# Tuning a minibinder against an Acidithiobacillus TonB domain protein

The target is a TonB C-terminal domain-containing protein from Acidithiobacillus. Its site spans two helical stretches and their neighbouring loops, where aliphatic side chains lie among positively charged arginines.

Target sequence: MPPAPVTPPPPTPAPAPPAPVYSGIGAYGSGARSQVKRNLRISAIIKRLHLHGTVVVSFRVSPGGGKAFTVRVVGGTSNPLIRRAALRALSATAFPAYTSTMPNKALTFTVPIEIS

Starting minibinder, 67 residues: SEEEEIEEFIRGLSREDLEELFEYVEEYLKNGPEPISPEQRRFLRLFRRMYPSELRAFRRRRRRARR

Here is the predicted structure of the unmutated complex.
Amino acid sequence: MPPAPVTPPPPTPAPAPPAPVYSGIGAYGSGARSQVKRNLRISAIIKRLHLHGTVVVSFRVSPGGGKAFTVRVVGGTSNPLIRRAALRALSATAFPAYTSTMPNKALTFTVPIEIS
Amino acid sequence: SEEEEIEEFIRGLSREDLEELFEYVEEYLKNGPEPISPEQRRFLRLFRRMYPSELRAFRRRRRRARR
Repeated sequence: MPPAPVTPPPPTPAPAPPAPVYSGIGAYGSGARSQVKRNLRISAIIKRLHLHGTVVVSFRVSPGGGKAFTVRVVGGTSNPLIRRAALRALSATAFPAYTSTMPNKALTFTVPIEIS
Repeated sequence: SEEEEIEEFIRGLSREDLEELFEYVEEYLKNGPEPISPEQRRFLRLFRRMYPSELRAFRRRRRRARR
């Protein structure tokens, strides 16, 4: 009787992984920045003085969307008029629900908001 | 004149816009300058000349709020 075949060789370990599934996060972040910029209201003072700057904000959004929470300014200009414009725009923004390709937990987004 | 145009602009601001300008002047002086243009500097000097008492009152309110 011929000997039974031996067990197959162990499978090669899967490559390290970020699944393309989470590529939806980048698109959501870009859309989130665009939505915040759409809600910018540029004050008469910012216009008259030709003020400009970028505010880098960090915030969280739940998978069901809605208002951002845990909002922090993490970079950009120290100009208080520019910072206030960016933060007001963020507070005025209601974000969409996550897509099915995104994780079902609150995520943190860090986005630059340009005012010019 | 440019000064008259600036003064008229400032007099035309809403109360909310004036409060933003008070906040800007206070943070600018307190936090050190970002580079500003000569036009912006003139604007700020005229604003401080037009509202000296209100700016002092605003500074007092901010000092109390920071405690």

Every structure and binding effect described here is computed, and none is measured. Each variant is built on the current lead and compared with it, beginning with the starting design. Mutations always refer to the binder.

## E23S and E39D

With E23S in helix 2 and E39D in helix 3, predicted affinity is about unchanged. The shorter Asp39 keeps the salt bridge to target Arg48. Ser23 gives up the bridge to target Arg84, and binder Glu34 loses its hydrogen bond to target Thr77, so neither link looks essential. The starting design stays.

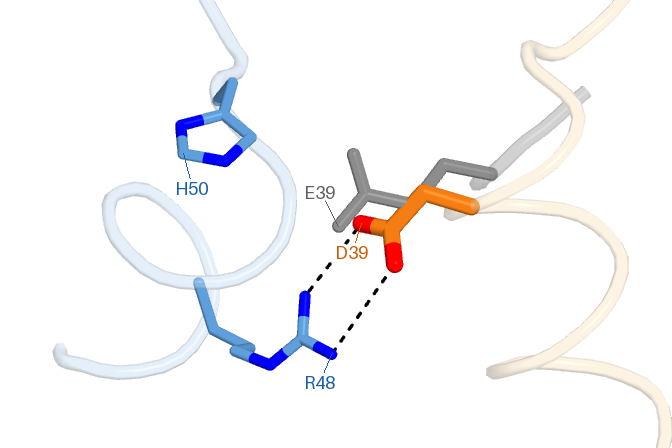
E39D beside target Arg48 and His50, with the old side chain gray, the new one orange and target residues blue. Here and below, any dashes link polar atoms that lie close in one sampled model; the text follows the consensus of the predictions, so the two can differ.

## F9Q and E20Q

Combining F9Q in helix 1 with E20Q in helix 2 makes predicted affinity fall sharply. In the current lead, Phe9 rests against target Ala44 and Arg48, while Glu20 lies against target Leu81 and Arg84 and pairs with Arg88. The variant cannot be placed reliably on the target. Losing the ring, the charge or both could be responsible.

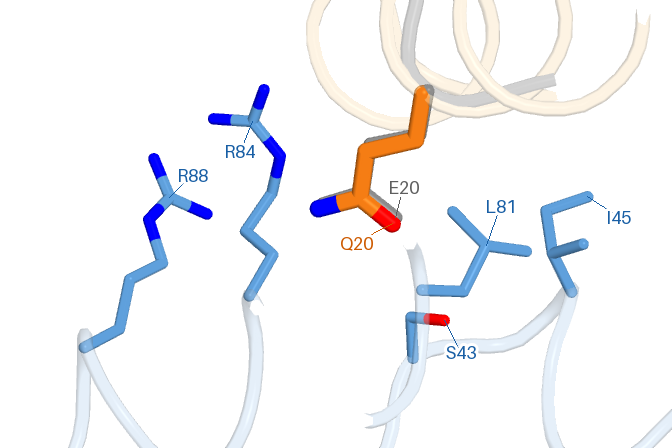
E20Q with target Ser43, Ile45, Leu81, Arg84 and Arg88.

## L21E and E27L

The helix 2 pair L21E and E27L gives a far poorer predicted binder. Leu21 originally touches target Ile45, and Glu27 touches target Pro80, but the variant has no dependable binding geometry. A carboxylate beside a hydrophobic isoleucine is plausibly costly, although the two mutations are not tested apart.

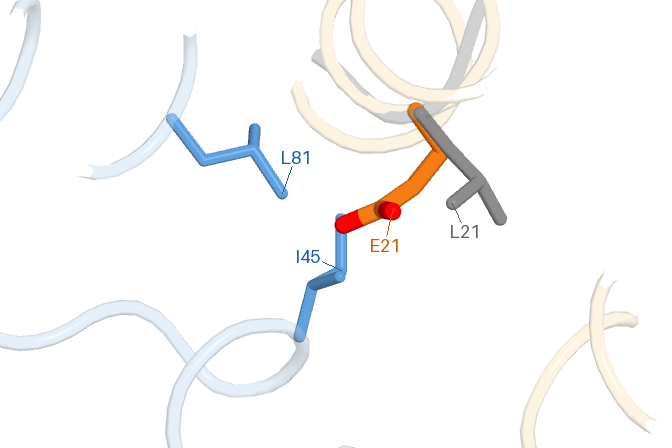
L21E laid onto the earlier design's pose, near target Ile45 and Leu81.

## I6L and Y24F

I6L in helix 1 and Y24F in helix 2 leave predicted affinity roughly level. Leu6 settles against target Arg48, which Ile6 only grazes. Phe24 keeps the tyrosine's contacts with target Leu51, Asn79, Pro80 and Leu81 and adds Leu49, while binder Gln40 stops packing against that leucine. Neither mutation is kept.

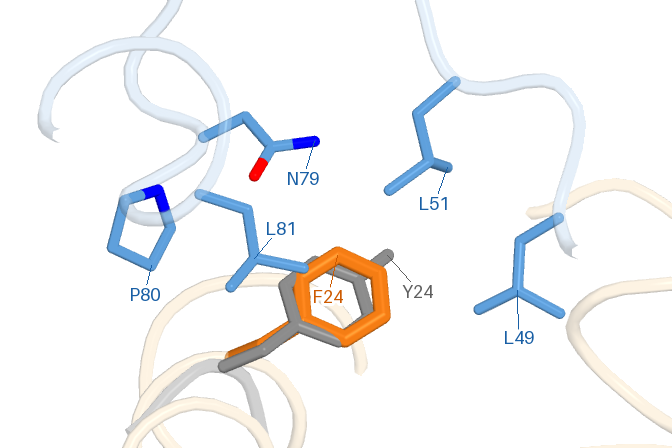
Y24F among target Leu49, Leu51, Asn79, Pro80 and Leu81.

## Y24F and E27D

Pairing Y24F with E27D makes little difference to predicted affinity. Phe24 touches the same target residues as the tyrosine, suggesting that the hydroxyl is dispensable. The shorter Asp27 no longer reaches target Pro80. The current lead is unchanged.

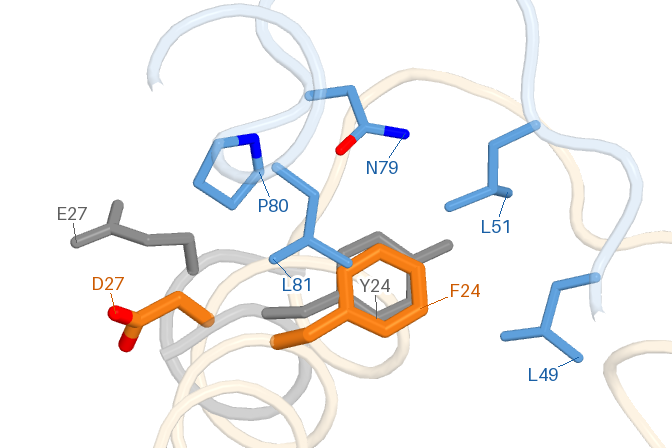
Y24F and E27D with target Leu49, Leu51, Asn79, Pro80 and Leu81.

## E34D

The loop variant E34D is predicted to bind about as tightly as the current lead. Shortening the side chain by one carbon removes the hydrogen bond to target Thr77, apparently at little cost. It is not carried forward.

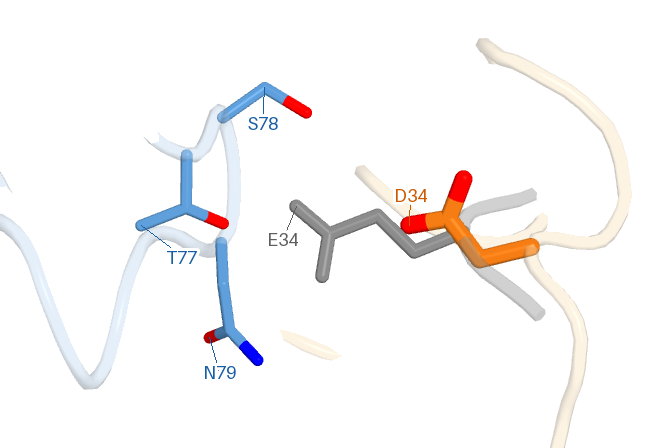
E34D near target Thr77, Ser78 and Asn79.

## Y24H and E39R

With Y24H in helix 2 and E39R in helix 3, the design is predicted to bind much more weakly. No trustworthy placement emerges, so only the old contacts offer clues. Histidine is smaller and more polar than the tyrosine that lies against target Leu51 and Leu81. Arginine puts a positive charge where Glu39 pairs with target Arg48. Poorer packing, repulsion or both could explain the drop.

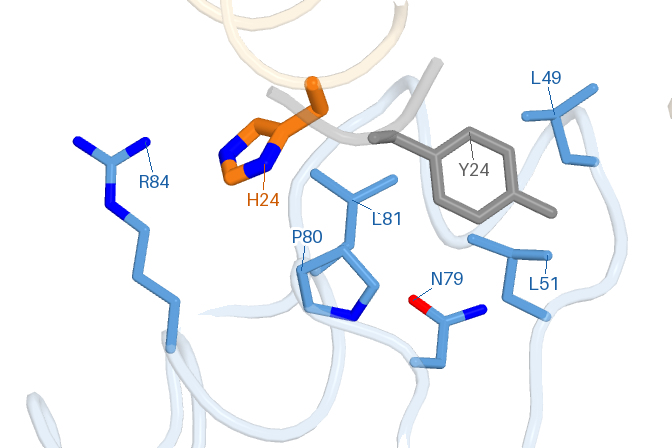
Y24H with target Leu49, Leu51, Asn79, Pro80, Leu81 and Arg84.

## E34T

Predicted affinity holds steady with E34T. Threonine drops both the negative charge and the bond to target Thr77, and finds no lasting partner. That bond may be worth little because water can satisfy the same groups. Binder Glu34 stays.

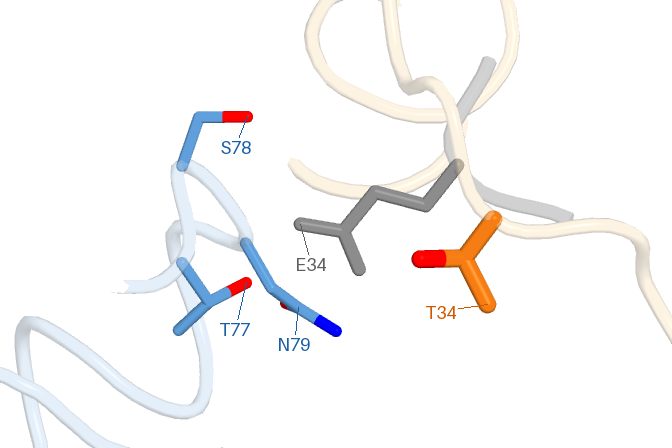
E34T near target Thr77, Ser78 and Asn79.

## Y24F and E27H

Predicted affinity rises when Y24F is joined by E27H. Phe24 trades target Pro80 for Leu49, and His27 spreads across target Ser78, Asn79 and Pro80, where glutamate meets only the proline. Binder Glu20 gains a hydrogen bond to target Ser43 and switches its salt bridge from Arg88 to Arg84, while binder Glu34 loses its hydrogen bond.

Since the earlier Y24F variants are neutral, the histidine ring may be what helps, alone or together with the phenylalanine. Both mutations enter the current lead.

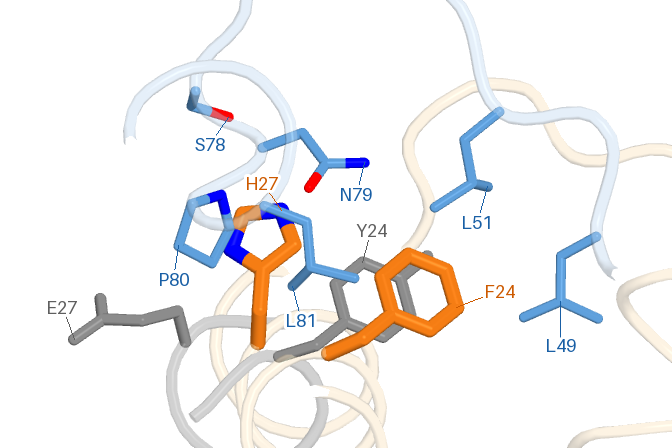
Y24F and E27H with target Leu49, Leu51, Ser78, Asn79, Pro80 and Leu81.

## E34P and F43Y

E34P in the loop and F43Y in helix 3 make a poorer predicted binder. Tyr43 keeps the contacts with target Arg48 and Leu49 and adds a hydrogen bond to the arginine, while Pro34 loses only glancing contacts. These changes do not explain the decline. Proline might strain the loop, or the hydroxyl might be costly to bury.

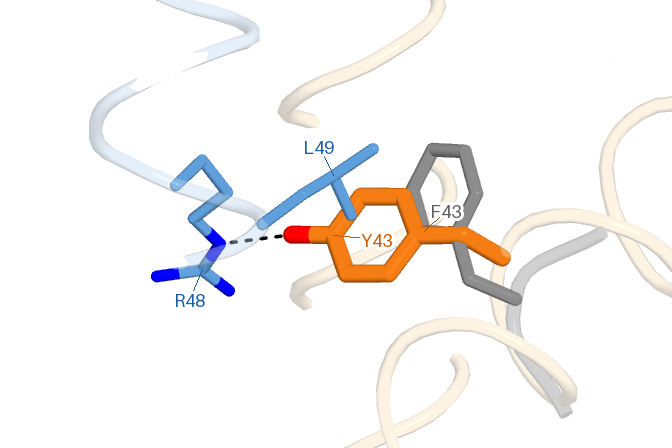
F43Y beside target Arg48 and Leu49.

## E20K and F24M

Predicted affinity decreases steeply with E20K and F24M, both in helix 2. The variant finds no reliable position on the target. Lysine reverses the charge that pairs with target Arg84, and flexible methionine replaces the ring lying against target Leu49, Leu51 and Leu81. Either could be damaging, and neither is kept.

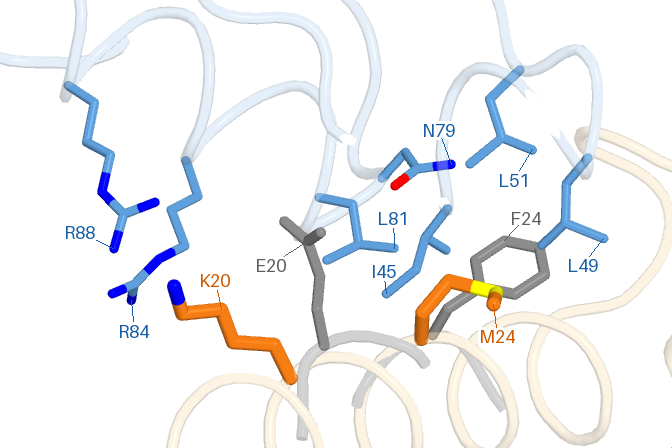
F24M and E20K with target Ile45, Leu49, Leu51, Asn79, Leu81, Arg84 and Arg88.

## L21A and E23I

The variant carrying L21A and E23I in helix 2 is predicted to bind more tightly. Ile23 gives up the salt bridge to target Arg84 and instead lies against that arginine and Leu81, keeping Pro80. Ala21 only brushes target Ile45, and binder His27 and Phe43 lose contact with target Asn79 and Arg48, respectively. The added hydrophobic packing plausibly outweighs these losses, though neither mutation is isolated. Both are carried forward.

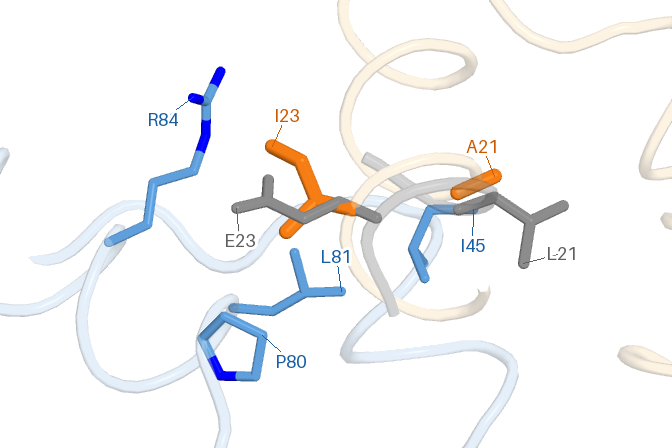
E23I and L21A with target Ile45, Pro80, Leu81 and Arg84.

## E16D and N31H

E16D and N31H, both in helix 2, leave predicted affinity much as it is. Asp16 keeps the salt bridge to target Arg88 and adds one to Arg84, which binder Glu19 now also engages. Position 31 has no lasting partner before or after, and binder His27 slips off target Ser78. The extra ion pairs bring no evident benefit, so the current lead stays.

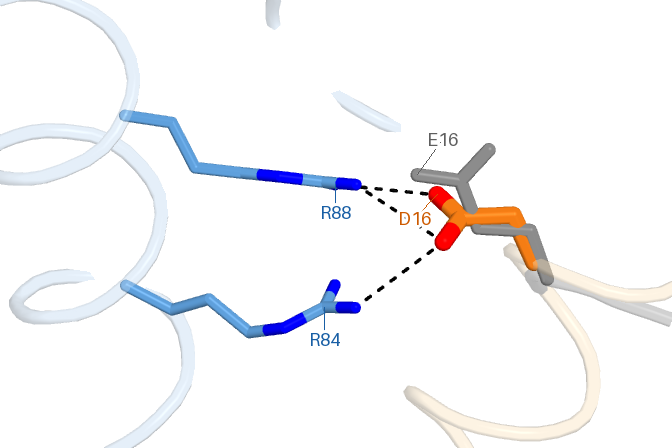
E16D near target Arg84 and Arg88.

## E16F

With E16F alone, predicted affinity increases. The salt bridge to target Arg88 gives way to a ring resting against that arginine and Ser43. Binder Asp17 now touches target Ala44 and hydrogen-bonds to its backbone, and binder Glu20 nestles against target Ser43, although binder His27 leaves target Ser78. Aromatic rings often sit well against arginine, and this one may also help seat its neighbours. Phe16 joins the current lead.

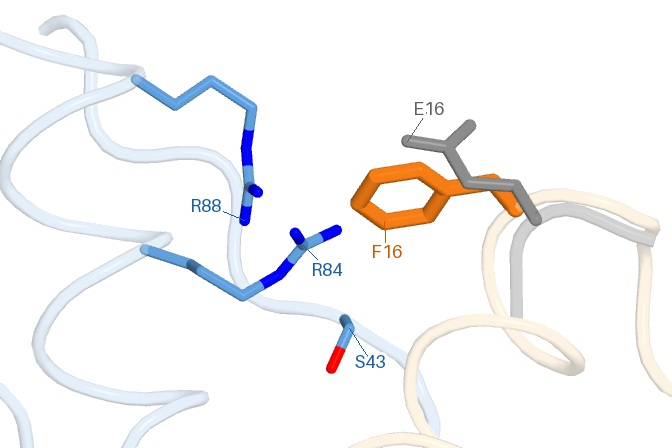
E16F with target Ser43, Arg84 and Arg88.

## F9Q and F24M

F9Q in helix 1 and F24M in helix 2 together lower predicted affinity. Gln9 offers a hydrogen bond to target Arg48 in place of the ring's packing against Ala44, Ile45 and Arg48. Met24 keeps target Leu81 but loses Leu49 and Leu51. Binder Phe43 regains target Arg48, which apparently cannot offset the reduced hydrophobic coverage. Both phenylalanines stay.

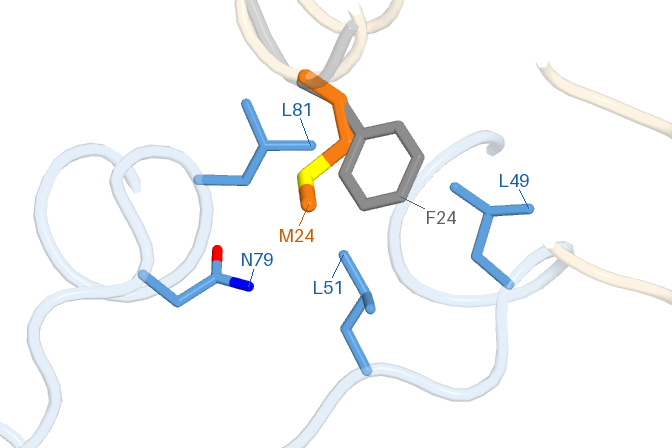
F24M among target Leu49, Leu51, Asn79 and Leu81.

## F16T

The F16T variant is predicted to bind more weakly. The small threonine holds neither target Ser43 nor Arg88, and the contacts that binder Asp17 and Glu20 gained with E16F disappear. This supports the idea that the ring helps anchor this end of helix 2.

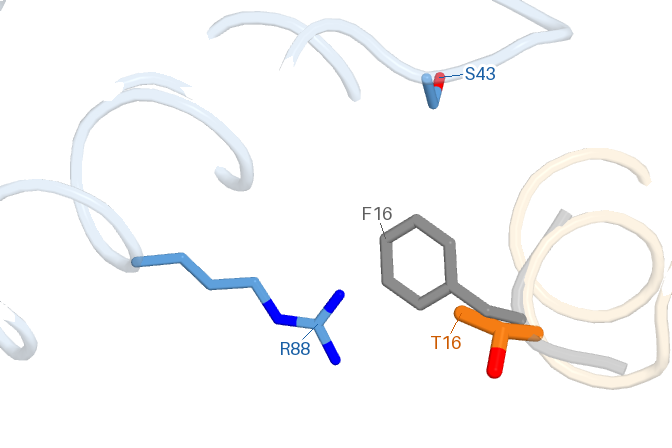
F16T near target Ser43 and Arg88.

## What this target wants from a binder

The best design carries E16F, L21A, E23I, Y24F and E27H. It is a far better predicted binder than the start, with a confidently modelled interface.

Final sequence: SEEEEIEEFIRGLSRFDLEEAFIFVEHYLKNGPEPISPEQRRFLRLFRRMYPSELRAFRRRRRRARR

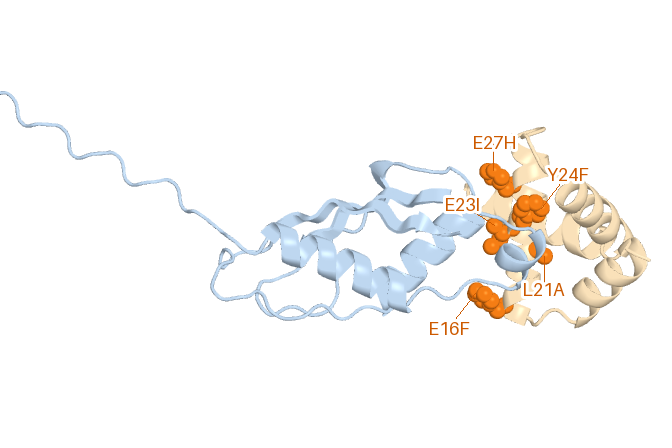
The final complex, with the target pale blue, the binder pale orange and side chains that differ from the start as orange spheres.

The predictions favor aromatic coverage of the target's aliphatic surface: binder Phe9 on target Ala44 and Ile45, binder Phe24 on target Leu49, Leu51 and Leu81, and binder Phe43 on target Ile45 and Leu49. Along helix 2, they favor phenylalanine at position 16 over an acid or threonine, isoleucine at 23 together with alanine at 21, and histidine at 27 alongside Phe24.

Charge seems useful only in particular places. Binder Glu20 and Glu39 pair with target Arg84 and Arg48, and every variant that removes either acid fares far worse, although each carries a second mutation. Binder Asp17 and Gln40 add hydrogen bonds to the target backbone, whereas the hydrogen bond from position 34 appears dispensable.

The predictions disfavor glutamine or lysine at binder position 20, arginine at 39, glutamine at 9, and histidine or methionine at 24, as well as L21E with E27L and E34P with F43Y. All of these warnings come from double mutations, so the cost of each individual change remains uncertain.